A nanobody against a bacterial MoaD/ThiS family protein

A phenylalanine in a loop near the C-terminus marked the site on this bacterial MoaD/ThiS family protein, where it lay among other hydrophobic side chains. The binder was a nanobody. All structures and effects on binding described here were computed, and none was measured.

Target: METIMTRILYFGRVGERLGPDGRLELPVGGLAVREIRRRLAARDEVAADALLRPDVRASVDLVVVGEDALARPDQEIAFFSLFSGG

Starting nanobody: EVQLVESGGGLVQTGGSLRLSCTASGSISSFLSLGWYRQVPGTQYELVAGIVDDGSTIYEDSVKGRFTISRDNAKNTLYLQMNSLKPEDTGMYYCAGLSLRSMSYSWGQGTQVTVSS

Numbering runs sequentially along each chain, without an antibody scheme. At the start, binder S33, L47, V52, I58 and Y105 surrounded that phenylalanine, target F83, while binder L32, L98 and M103 met target F80. Each variant was made from the best design so far, the parent, and compared with it.

For G50->K/I58->V/L100->R/Y105->F, the model expected binding to fall sharply, and the parent stayed. No reliable pose emerged. Binder G50 had grazed target F83, and L100 target L62 and V64, so long, charged side chains may have suited these greasy spots poorly, but no single edit could be blamed.

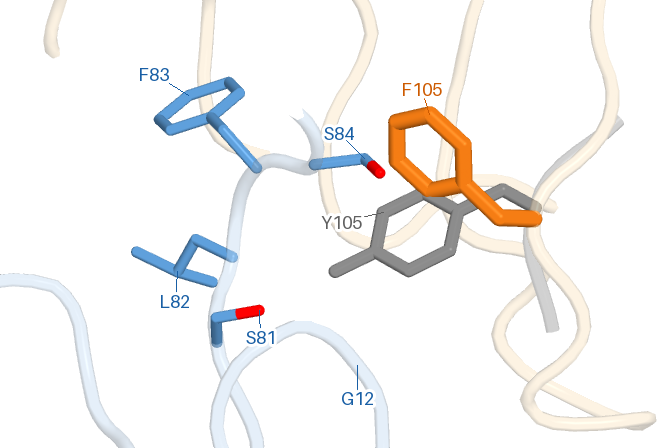
Y105->F laid onto the parent's pose near target S81 and F83, with the old side chain gray, the new one orange and target residues blue. Here and below, any dashes link polar atoms that lie close in one sampled model; the text follows the consensus of the predictions, so the two can differ.

The thing to know about M103->R was that it strengthened the predicted interaction, and it entered the parent. In CDR3, methionine had lain against target F11 and F80. Arginine kept F11 and formed a salt bridge with target E76, while binder L98 and L100 also gained contact with F11. Its long stem and charged tip seemed to suit an aromatic ring with an acid nearby.

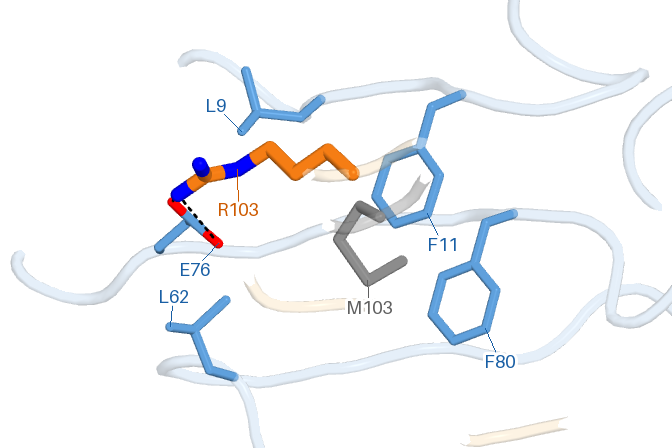
M103->R with target F11, E76 and F80.

Introduced into the binder, V52->I/Y105->F improved the computed affinity, and both edits were carried forward. In CDR2, isoleucine kept target F83 but lost L82. Phenylalanine at 105 gave up the tyrosine's hydrogen bonds to target S81, retained G12, F83 and S84, and added L82. Those bonds were apparently dispensable, although the credit could not be divided between the edits.

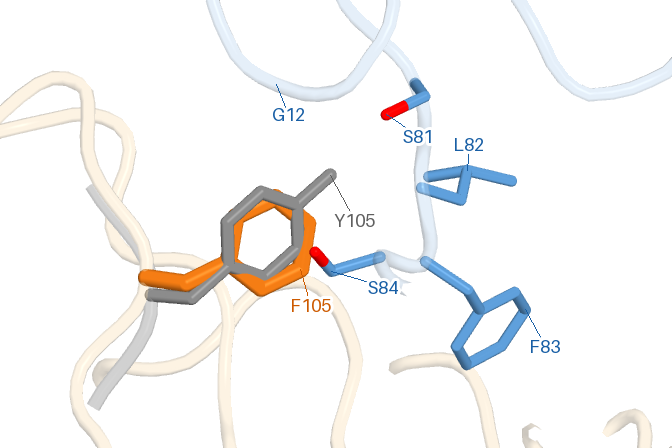
Y105->F with target S81, L82 and F83.

The variant L34->M/I52->T/I58->K/R103->G showed a large predicted loss of affinity and was dropped. Glycine lost the salt bridge to target E76 and only brushed F11. Around target F83, threonine made weaker contact than isoleucine, lysine kept contact, and position 34 remained marginal. Losses at either 52 or 103 could have contributed.

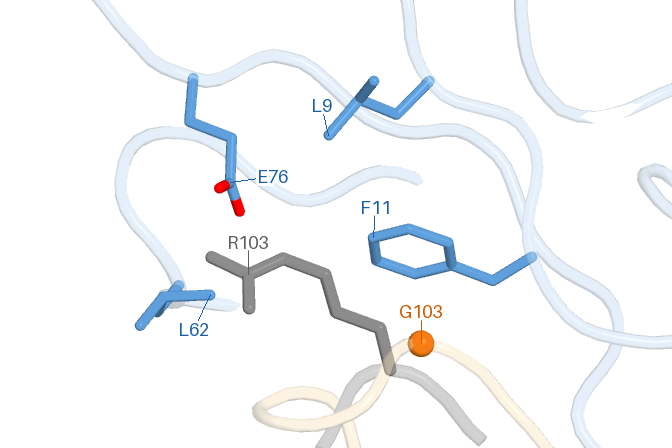
R103->G with target F11 and E76.

With I58->M/L98->Y/L100->I/F105->A, the modelled affinity fell steeply, and the parent stood. Methionine still met target F83, but both replacements for the CDR3 leucines lost target F11 while keeping F80. Alanine at 105 made no lasting contact. The hydrophobic cover had thinned in several places at once.

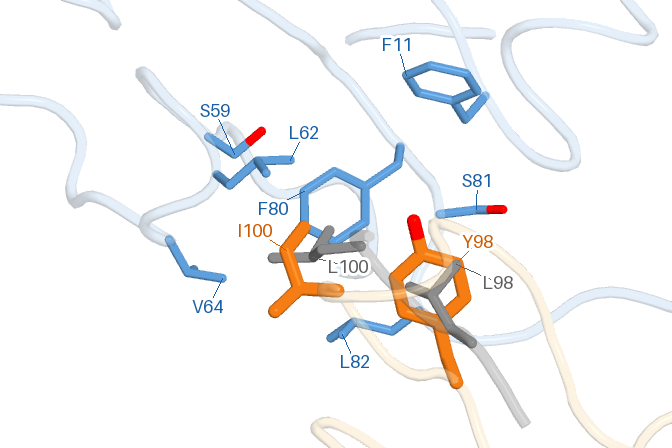
L100->I and L98->Y with target F11, L62 and F80.

Predicted engagement of the target by the S33->Y variant waned greatly, and the edit was discarded. This CDR1 serine had hydrogen-bonded to the backbone of target L82 and nestled against L82 and F83. Tyrosine gave no dependable pose, probably because its ring could not fit where a small side chain had approached the backbone.

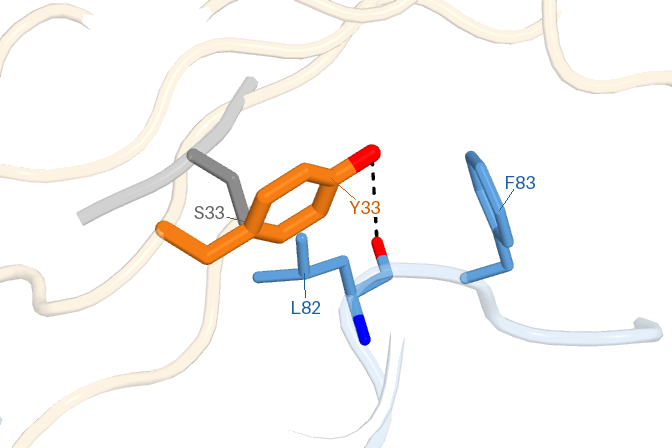
S33->Y with target L82 and F83.

For R103->F, the model expected a large fall in binding, so arginine stayed. The ring lay against target S59, L62, V64 and F80 instead of F11 and E76, and binder L98 and L100 also lost F11. New hydrophobic contacts apparently could not replace the salt bridge and the arrangement around F11.

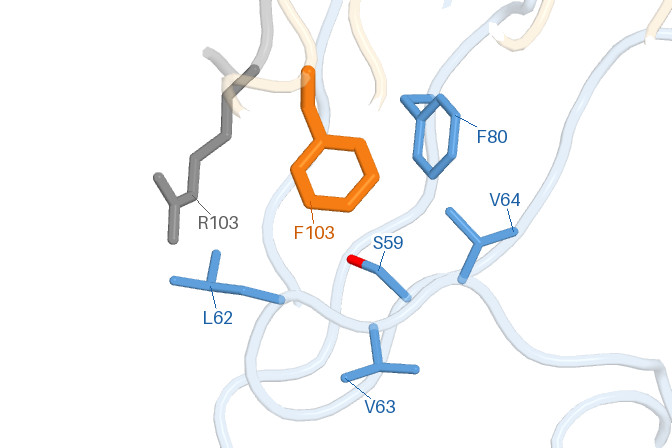
R103->F, with the old binder laid onto the new pose, near target L62, V64 and F80.

L32->F/F105->M weakened the predicted interaction and was not kept. In CDR1, phenylalanine held target V64 and L82 but lost F80, and methionine at 105 retained only target S84. A backbone hydrogen bond between binder Y45 and target G86 also disappeared. Any of these losses might have mattered.

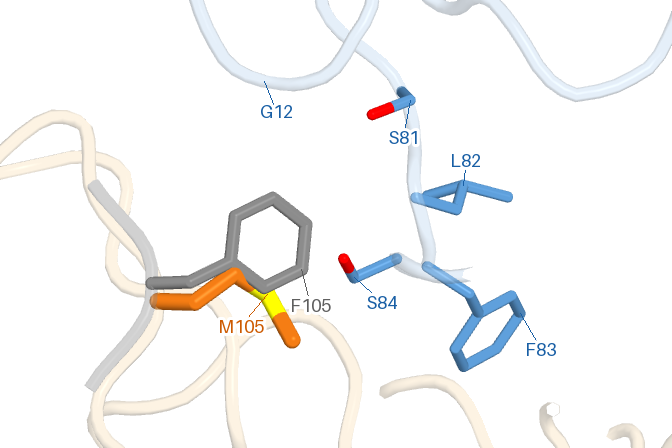
F105->M with target G12, F83 and S84.

Introduced alone, L32->P left the computed affinity about the same, and the parent was retained. Leucine had touched target V64, F80 and L82, whereas proline reached only V64, and binder F105 lost target G12. Position 32 thus seemed to tolerate a smaller side chain.

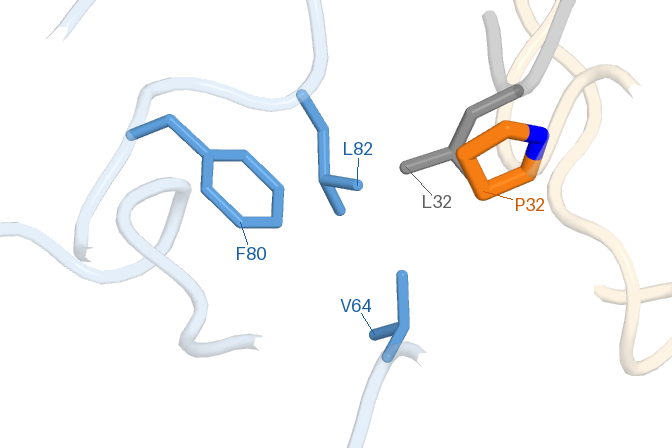
L32->P with target V64, F80 and L82.

The variant L34->P brought a predicted loss of affinity and was set aside. Both residues only skimmed target F83, and binder D53 even gained a salt bridge with target R57, so the contacts did not explain the result. Proline, which lacks a backbone NH, may have disturbed the binder's fold at the end of CDR1.

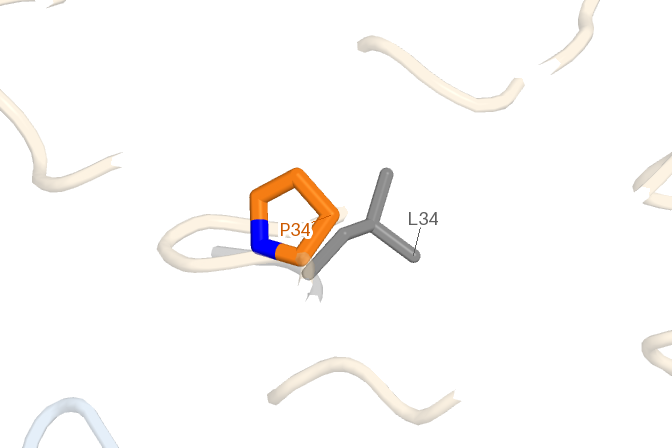
L34->P, with no target residue close enough to be drawn.

With L32->P/I58->V/S104->D/F105->L, the modelled affinity rose, and this variant became the parent. Proline touched target V64 and F80, and valine preserved the contact with F83. Serine at 104 had only grazed target F11, and neither the new aspartate nor the leucine at 105 held a lasting contact. These contacts did not account for the gain, and no edit could claim it, but an aromatic ring at 105 was evidently not essential.

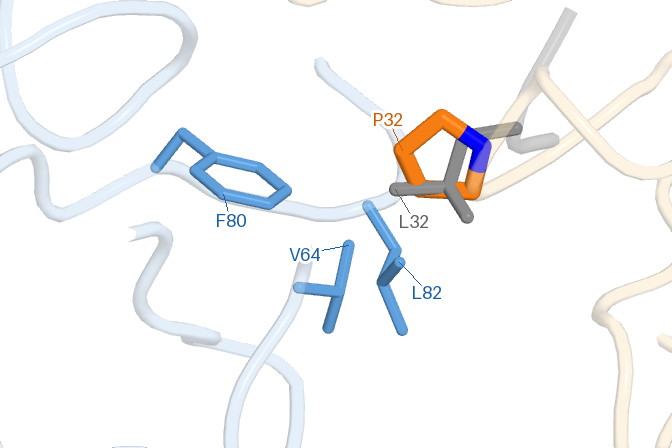
L32->P with target V64, F80 and L82.

Computed engagement by the L98->I/L100->R variant waned sharply, and both leucines stayed. In the parent, L98 met target F11, F80 and L82, while L100 spanned F11, S59, L62, V63 and F80. The variant had no reliable pose. Arginine at 100 had now accompanied that result twice, suggesting that charge was unwelcome in this patch, though it was never tried alone.

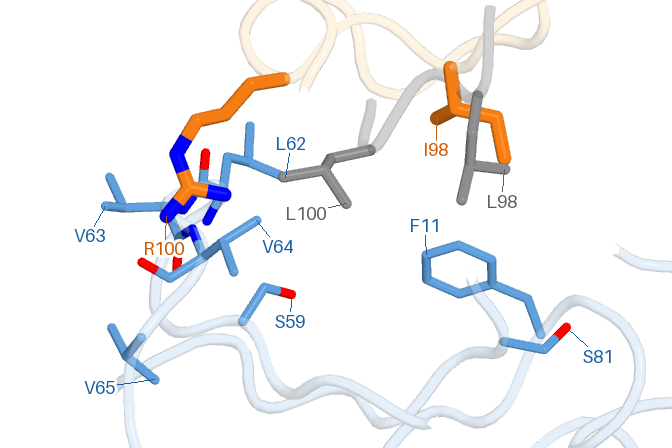
L98->I and L100->R laid onto the parent's pose near target F11, L62 and V63.

For S99->V, the model expected binding to drop steeply, and the edit was rejected. Serine had only brushed target F11, and valine made no stable contact, which explained little. A branched side chain between binder L98 and L100 may have altered the shape of CDR3.

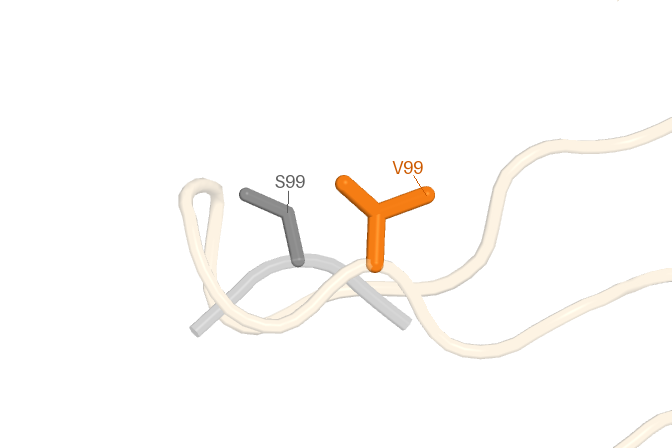
S99->V, with no target residue near enough to be shown.

L98->G greatly weakened the predicted interaction and was not adopted. It removed the side chain that had linked target F11, F80 and L82, and no credible pose remained. Glycine probably left a hydrophobic gap and may also have loosened the loop.

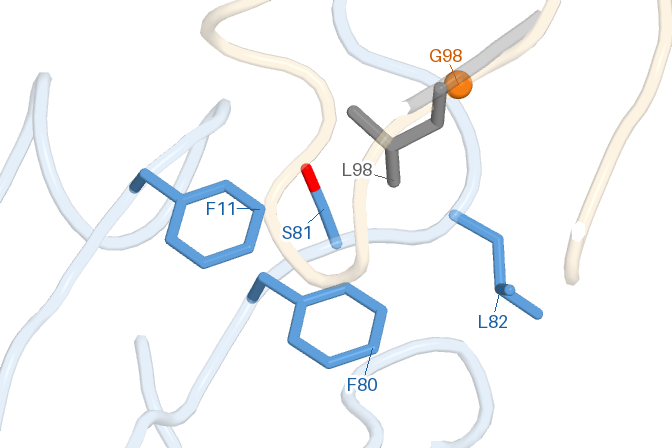
L98->G laid onto the parent's pose near target F11, F80 and L82.

Introduced into the binder, R103->A severely compromised the computed affinity, so the parent was unchanged. Arginine had lain against target L9 and F11 and paired with E76, whereas alanine kept only F11. Touching that ring was apparently not enough without arginine's reach and charge.

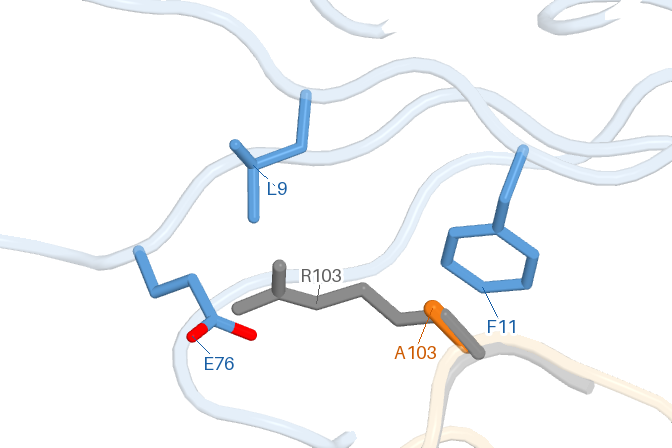
R103->A with target L9, F11 and E76.

The variant R103->G gave a large predicted loss of affinity and was discarded. Glycine lost target L9 and E76 and scarcely reached F11 and G12, and binder L98 lost F11 too. A new salt bridge from binder D54 to target R57 did not compensate. Arginine thus seemed both to bind the target and to support the neighboring contacts.

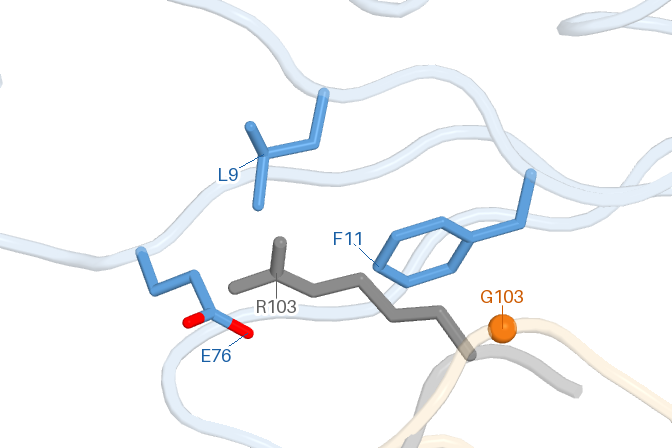
R103->G with target L9, F11 and E76.

The best design overall came from the L32->P/I58->V/S104->D/F105->L variant and differed from the start by L32->P/V52->I/I58->V/M103->R/S104->D/Y105->L. It was predicted to bind far better than the starting nanobody, with moderate confidence in its modelled interface.

Final nanobody: EVQLVESGGGLVQTGGSLRLSCTASGSISSFPSLGWYRQVPGTQYELVAGIIDDGSTVYEDSVKGRFTISRDNAKNTLYLQMNSLKPEDTGMYYCAGLSLRSRDLSWGQGTQVTVSS

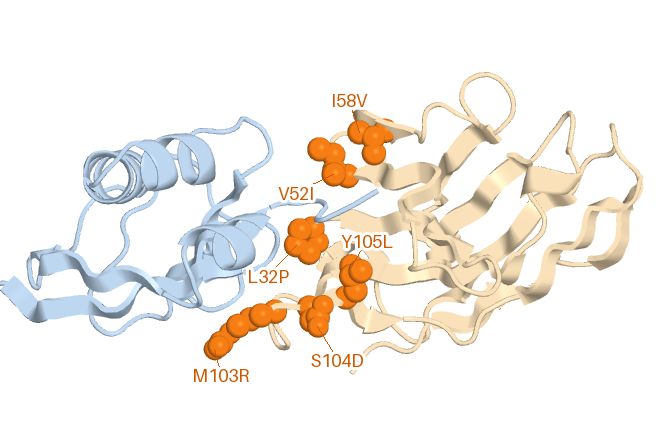
The whole final complex, with the target pale blue, the binder pale orange and the side chains that differ from the start as orange spheres.

For this target, the predictions favored a hydrophobic interface with one well-placed charge. In CDR3, they favored leucines at 98 and 100 over target F11, F80 and the adjoining nonpolar residues, and arginine at 103 to lie against target L9 and F11 and pair with E76. Around target L82 and F83, they favored a small serine at binder 33 for its hydrogen bond to the backbone, with aliphatic side chains at 47, 52 and 58. Position 32 accepted leucine or proline, and 105 needed neither a hydroxyl nor a ring. They disfavored tyrosine at 33, glycine at 98 and every replacement tried for R103, and less certainly a positive charge at 100. Proline at 34 and valine at 99 were also disfavored, although both positions hardly met the target.